User: My target is a bacterial MmcQ/YjbR family DNA-binding protein: MNAEDFRRIALGMADAAEGAHMGHPDFRVNGRIFATIHPDHQFGMVKLTPDQQERFVREHRATFAPEKGAWGRQGCTSVRLETADEDTLGEAMTLAWQNTATTRAAGRPRVKAARATRSSRKR

My starting antibody Fv is: VH: QITLKESGPTLVKPTQTLTLTCTFSGFFVLVFLMKASWIRQPPGKALEWLASIMKFDKKYYNPSLKSRLTVTKDTSKNQVVLTMTNMDPVDTATYYCARIRKNRLDYWGQGTLVTVSS VL: DIQMTQSPSSLSTSVGDRVTITCRASQDISNKLAWYQQKPGKAPKLLIYDATSLQSGVASRFSGSGSGTDFTFTISSLQPEDVATYFCQQYYSWPYTFGQGTKLEIK

The two are predicted to dock like this:
């Protein structure tokens, strides 16, 4: 795949927004980056957890690798676009978006359980 | 762990329109990446591919049935919907939905038998 | 359209026997072939993809070989629970097409 394909997948995530940092695309939910495209347009980046990164790197050695330094140790994972398939990238992008979209702001209190029974809603 | 379930009428009359729904459940499913095929199997006969819906709403139809088929997503309900117009007794079959991953059908629903008769 | 021709259409053998089913494509499909098992009254189950790769959770007695136009599915030692109809399917190009199936029975 190419950088435009990566961009389409990233922007397909719910509430995703495209920004730029130092002249290259980043993709955000709730103001936080979950994915980027490298300046060379040959690689992307997805923000996985370390456990998720280990799995993708082990299962897809030609495509996924940790980013360099502390970013890589925290789970930021490079994606070689030339070798990436859209199903595998879609899974990785889903996890990156999910990790970022569900992160609470610092100091945000937990929602207390309701005292009255409410019907569950799937949405 | 993905579960697929077909739902819809089990008996239709000739000329009526069939509408079948495939509901995805299980692990988090991204709406625009949801990919599925509809396949049918007449009693005792071979599987026949009907339609597929891919990511970004790209659609493919069996050329012999294309004028009668519509496949859509209802992304708010994690559903893929098949509509087949002008049903005939020869369309009596078990109808399956199946997930597409890496261009193959890795999970199938249980199927629903649709009988077309007067 | 790519036609998929399976052989044989039915097969009756004994437990422990080696079972071989072939599938021929009307044109080169590279390795884009899957094999499915369908037990009576059940939905198809994916066994083999990319002609030779075993789907996760599938018993190792099942295997696939071939590329291009000629493909083979093998059960190394038939078990009672393997009574089913087996289908090949190409996903090289639209429309997706299936073989007519091979019904496997035990004598």

Where is the site?

Advisor: It spans helical residues Arg8, Ile9, Gly12, Glu86, Asp87, Thr88, Gly90, Glu91 and Thr94, plus Met13, His60 and Asp85 in loops. H: and L: mark the antibody's heavy and light chains, each numbered sequentially; target residues have no prefix. All structures and binding changes here are computed predictions, not laboratory measurements.

User: What do H:valine 31 to aspartate and H:arginine 101 to tyrosine do?

Advisor: The modelled interface improves, and this candidate becomes the parent for further substitutions. The starting antibody has no reliable placement, whereas H:Tyr101 now rests against Asp87 and Thr88, hydrogen-bonding to the latter. H:Asp31 makes no lasting contact, though either substitution could contribute.

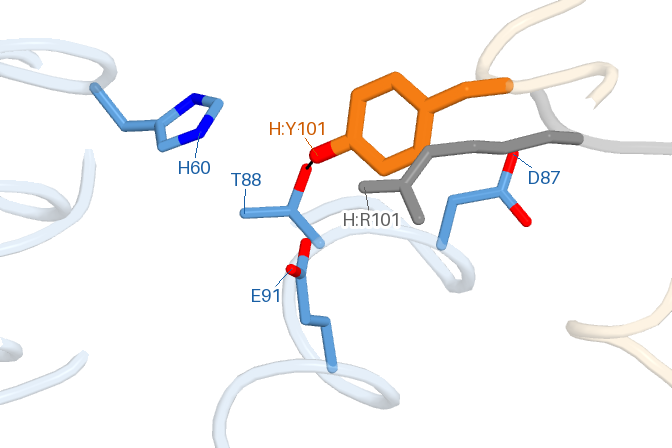
H:arginine 101 (gray) to tyrosine (orange), with target residues His60, Asp87, Thr88 and Glu91 in blue. Dashes in these pictures mark polar contacts in a single prediction; the text counts only contacts that most of the models share.

User: And H:leucine 30 to threonine with H:lysine 102 to aspartate?

Advisor: The pair is predicted to be very harmful, leaving the placement uncertain. In the parent, H:Leu30 covers Gly12 and Met13, while H:Lys102 forms a salt bridge with Asp85 and hydrogen-bonds to Thr88. Reduced nonpolar contact and repulsion from Asp85 are both plausible causes.

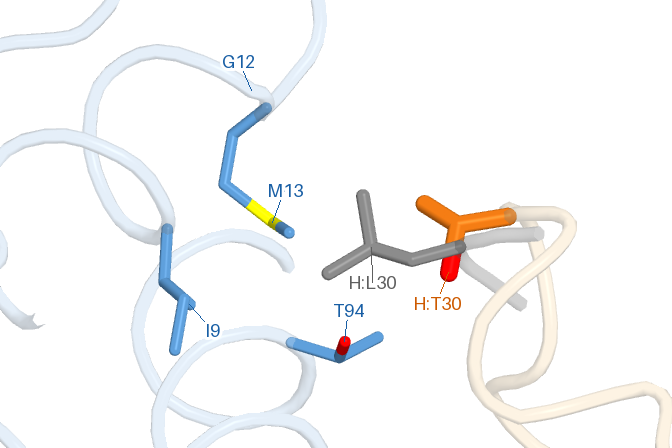
H:leucine 30 to threonine, overlaid on the parent's pose near Gly12 and Met13.

User: What about H:leucine 33 to aspartate?

Advisor: The modelled interface deteriorates sharply, and no dependable pose remains. H:Leu33 lies against Asp87 and Gly90, so aspartate probably sacrifices packing while bringing negative charge to an acidic surface.

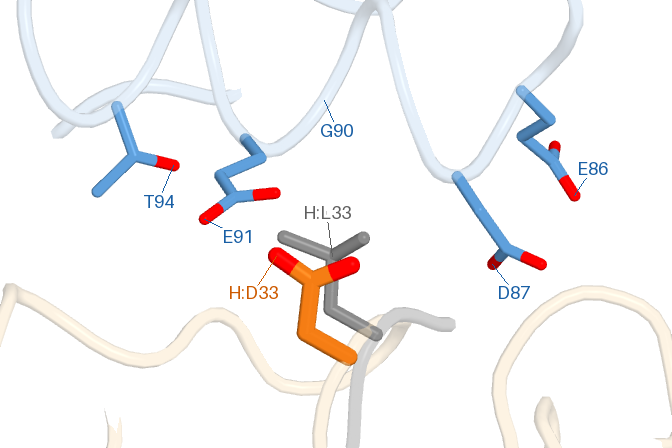
H:leucine 33 to aspartate, overlaid on the parent's pose near Asp87 and Gly90.

User: Suppose we combine H:phenylalanine 27 to histidine, H:phenylalanine 28 to glutamine and H:lysine 102 to arginine?

Advisor: Together they are predicted to be advantageous, giving a new parent with a shifted pose. Neither phenylalanine has a steady partner, but H:His27 meets Thr94 and Leu95 and hydrogen-bonds to Gln98, while H:Gln28 meets Met13 and Trp97 and bonds to Ala14's backbone. H:Arg102 keeps the Asp85 salt bridge and adds His60, although positions H:101 and H:102 both lose their bonds to Thr88. The credit cannot be divided.

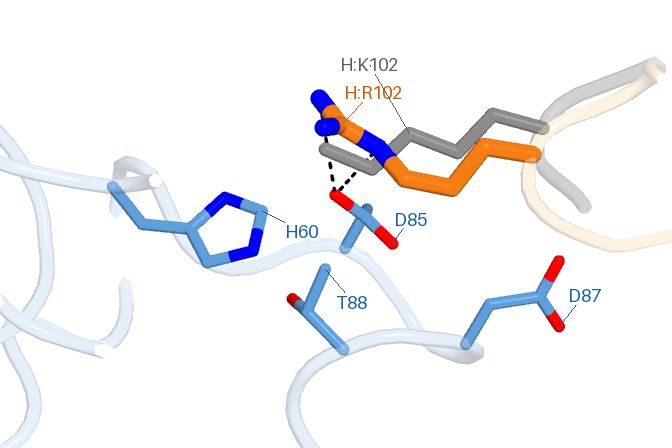
H:lysine 102 to arginine, beside His60, Asp85, Asp87 and Thr88.

User: How about H:leucine 30 to aspartate plus H:leucine 33 to phenylalanine?

Advisor: This candidate is predicted to be severely damaging and cannot be placed reliably. Charge may suit H:Leu30's Gly12 and Met13 patch poorly, and an aromatic ring may crowd H:Leu33's spot against Asp87 and Gly90.

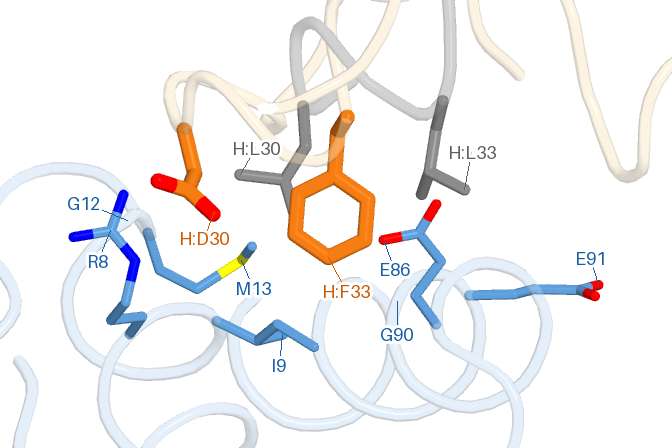
H:leucine 30 to aspartate and H:leucine 33 to phenylalanine, near Gly12, Met13 and Gly90.

User: What happens with H:glycine 26 to tyrosine, H:phenylalanine 32 to arginine and H:tyrosine 101 to asparagine?

Advisor: The modelled interface deteriorates greatly, with no trustworthy pose. The parent's H:Gly26 only grazes Gln98, but H:Phe32 contacts Ile9, Glu86 and Gly90, and H:Tyr101 lies on Asp87 and hydrogen-bonds to Glu91. Removing those two rings may explain the result.

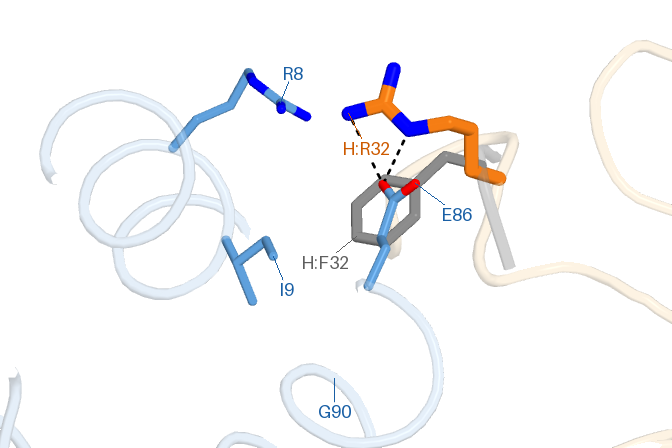
H:phenylalanine 32 to arginine, near Ile9, Glu86 and Gly90.

User: And H:leucine 30 to asparagine alone?

Advisor: It is predicted to be very harmful. Asparagine keeps Gly12 but loses Met13, and H:His27, H:Phe32 and H:Leu33 each lose a contact, despite gains at H:Lys55 and H:Phe56. Since asparagine is roughly leucine's size, this patch appears to need nonpolar character.

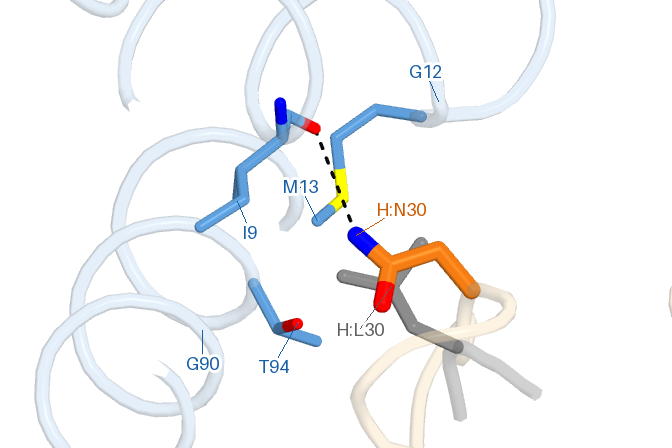
H:leucine 30 to asparagine, beside Gly12 and Met13.

User: What about H:leucine 33 to asparagine with H:lysine 55 to tyrosine?

Advisor: Here the modelled interface deteriorates markedly. H:Asn33 gives up leucine's hold on Asp87 and Gly90, and H:Tyr55 merely leans on Glu86 where lysine forms a salt bridge. The pose moves, costing contacts at H:His27 and H:Gln28. Either substitution could be responsible.

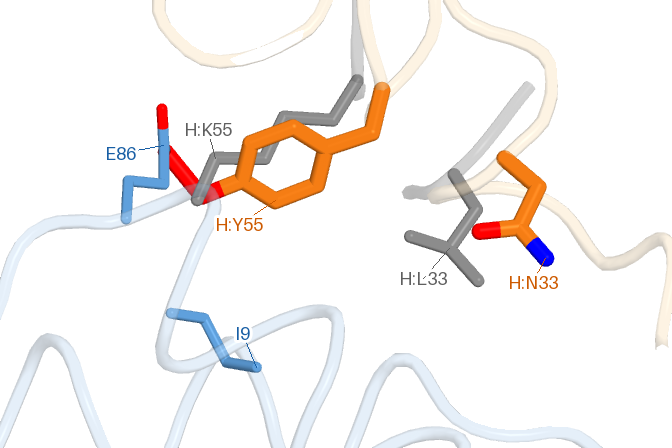
H:leucine 33 to asparagine and H:lysine 55 to tyrosine near Ile9 and Glu86, with the parent overlaid on the new pose.

User: And H:lysine 55 to serine?

Advisor: That is predicted to be helpful, and it carries forward. A hydrogen bond replaces the Glu86 salt bridge and the antibody resettles: H:Leu30 gains Gly90, H:Phe32 gains Gly12 and H:Leu33 gains Glu86, while H:His27 and H:Gln28 lose contacts. The shorter side chain may let the hydrophobic residues seat better.

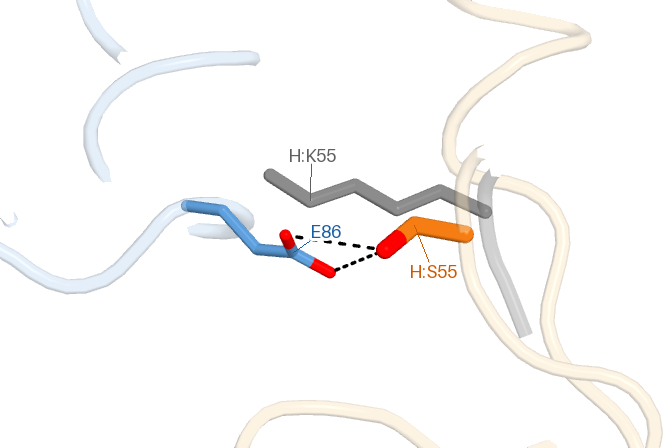
H:lysine 55 to serine beside Glu86, with the parent overlaid on the new pose.

User: What does H:valine 29 to glutamine do?

Advisor: The modelled interface improves, making this the parent. Valine has no stable contact, and glutamine only brushes Asp87. Elsewhere, H:Leu33 gains Ile9 and H:Tyr101 loses its packing against Glu91. These contacts do not clearly explain the gain.

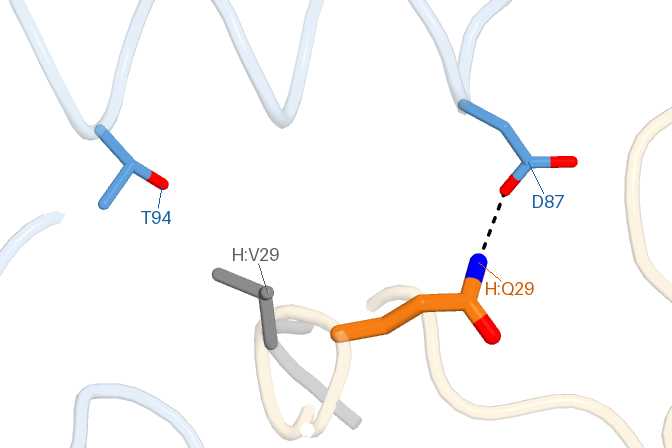
H:valine 29 to glutamine, near Asp87 and Thr94.

User: How about H:aspartate 31 to asparagine, H:serine 55 to lysine and H:arginine 102 to serine?

Advisor: The combination is predicted to be highly damaging. H:Ser102 offers Asp85 a hydrogen bond in place of arginine's salt bridge and packing. H:Lys55 regains its Glu86 bridge, but the pose shifts and H:Leu33 leaves Ile9. Position H:31 still has no steady partner, so the other two substitutions seem likelier causes.

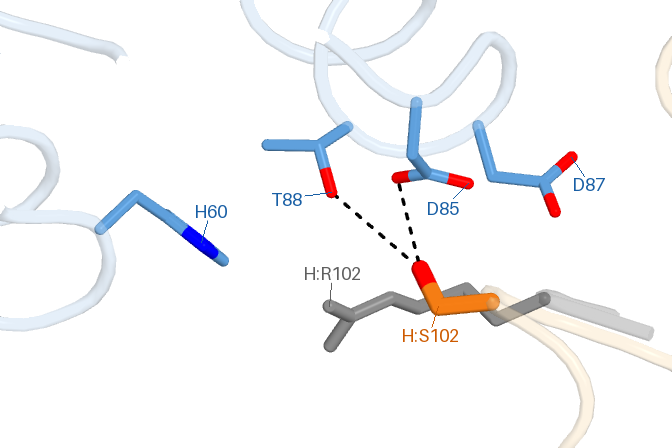
H:arginine 102 to serine, beside Asp85 and Asp87.

User: And H:phenylalanine 56 to alanine?

Advisor: This one is predicted to be harmful. The ring rests against Arg8, which alanine is probably too short to reach. The antibody also moves, separating H:Leu33 from Ile9.

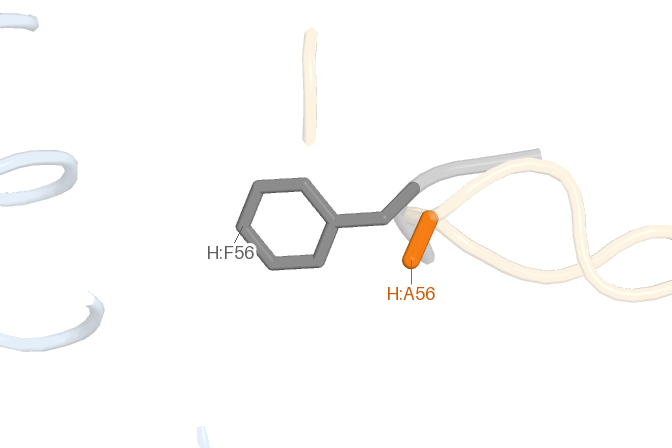
H:phenylalanine 56 to alanine, with the parent overlaid on the new pose and no target residue near enough to draw.

User: What about H:phenylalanine 32 to arginine, H:leucine 33 to valine and H:arginine 102 to histidine?

Advisor: The modelled interface deteriorates steeply. H:Arg32 keeps Gly12 but loses Ile9, H:Val33 keeps Ile9 but loses Glu86, and H:His102 trades the salt bridge for hydrogen bonds to Asp85 and Thr88. In the altered pose, H:Leu30 leaves Met13 and Gly90, suggesting that both packing and charge pairing suffer.

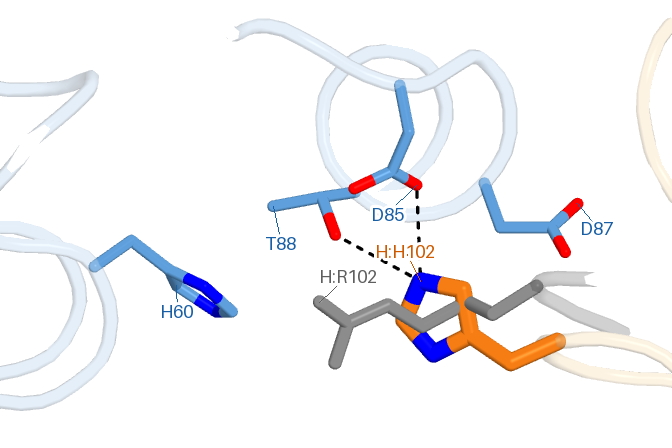
H:arginine 102 to histidine, beside Asp85, Asp87 and Thr88.

User: What does H:serine 55 to lysine do by itself?

Advisor: Alone, it is predicted to be damaging. The Glu86 salt bridge returns, but H:Phe32 slips off Gly12 and H:Leu33 off Ile9 and Glu86. Other contacts form, yet they and the charge pair apparently fail to compensate.

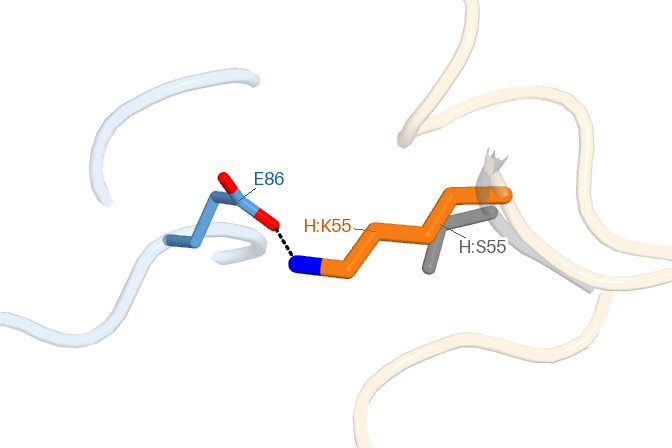
H:serine 55 to lysine beside Glu86, with the parent overlaid on the new pose.

User: And H:leucine 33 to valine with H:serine 55 to asparagine?

Advisor: They are predicted to be very harmful, and no reliable placement emerges. Valine may be too short to span Ile9 and Glu86 as leucine does, and asparagine may not reproduce serine's hydrogen bond to Glu86.

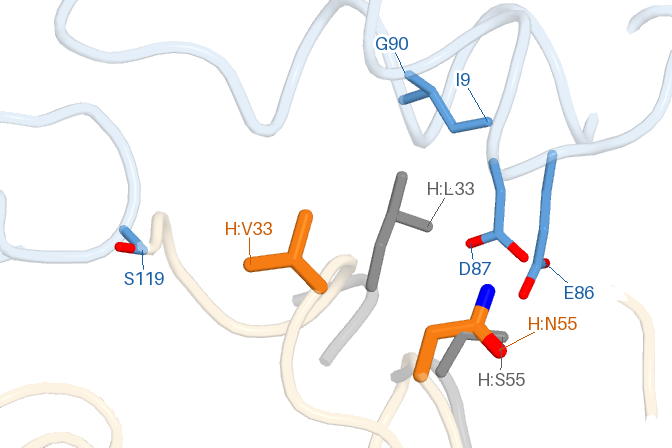
H:leucine 33 to valine and H:serine 55 to asparagine, overlaid on the parent's pose near Ile9 and Glu86.

User: Which candidate is best overall?

Advisor: The parent formed by H:valine 29 to glutamine, whose confidently modelled interface is far better than the start's. It carries H:His27, H:Gln28, H:Gln29, H:Asp31, H:Ser55, H:Tyr101 and H:Arg102.

Its sequence is: VH: QITLKESGPTLVKPTQTLTLTCTFSGHQQLDFLMKASWIRQPPGKALEWLASIMSFDKKYYNPSLKSRLTVTKDTSKNQVVLTMTNMDPVDTATYYCARIYRNRLDYWGQGTLVTVSS VL: DIQMTQSPSSLSTSVGDRVTITCRASQDISNKLAWYQQKPGKAPKLLIYDATSLQSGVASRFSGSGSGTDFTFTISSLQPEDVATYFCQQYYSWPYTFGQGTKLEIK

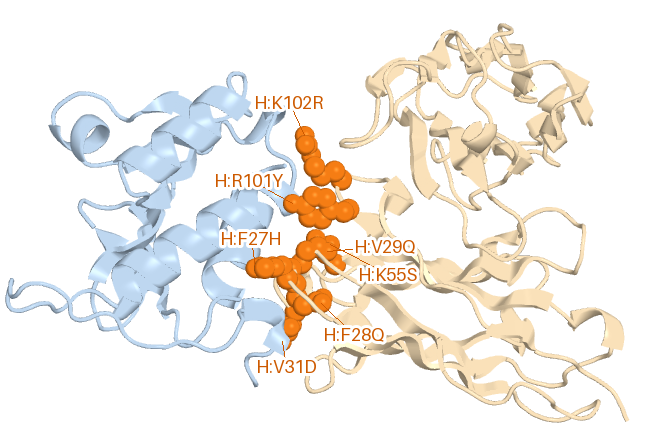
The final complex, with the target pale blue, the antibody pale orange and substituted side chains as orange spheres.

User: So what does this target want from a binder?

Advisor: The predictions favor hydrophobic side chains in the first heavy-chain loop: H:Leu30 on Met13 and Gly90, H:Phe32 on Ile9 and Gly12, and H:Leu33 on Ile9 and Glu86. They also favor a ring at H:Phe56 against Arg8. Along the acidic stretch, H:Lys35 pairs with Glu86 and Asp87, H:Arg102 pairs with Asp85, and H:Tyr101 hydrogen-bonds to Glu91, while small, polar H:Ser55 suits Glu86.

They argue against polar replacements at H:30, negative charge at H:33, trimming H:56, and lysine at H:55 despite its salt bridge. The preferences at H:32, H:101 and H:102 are less certain because they come only from combined substitutions, and H:Lys35 is never varied.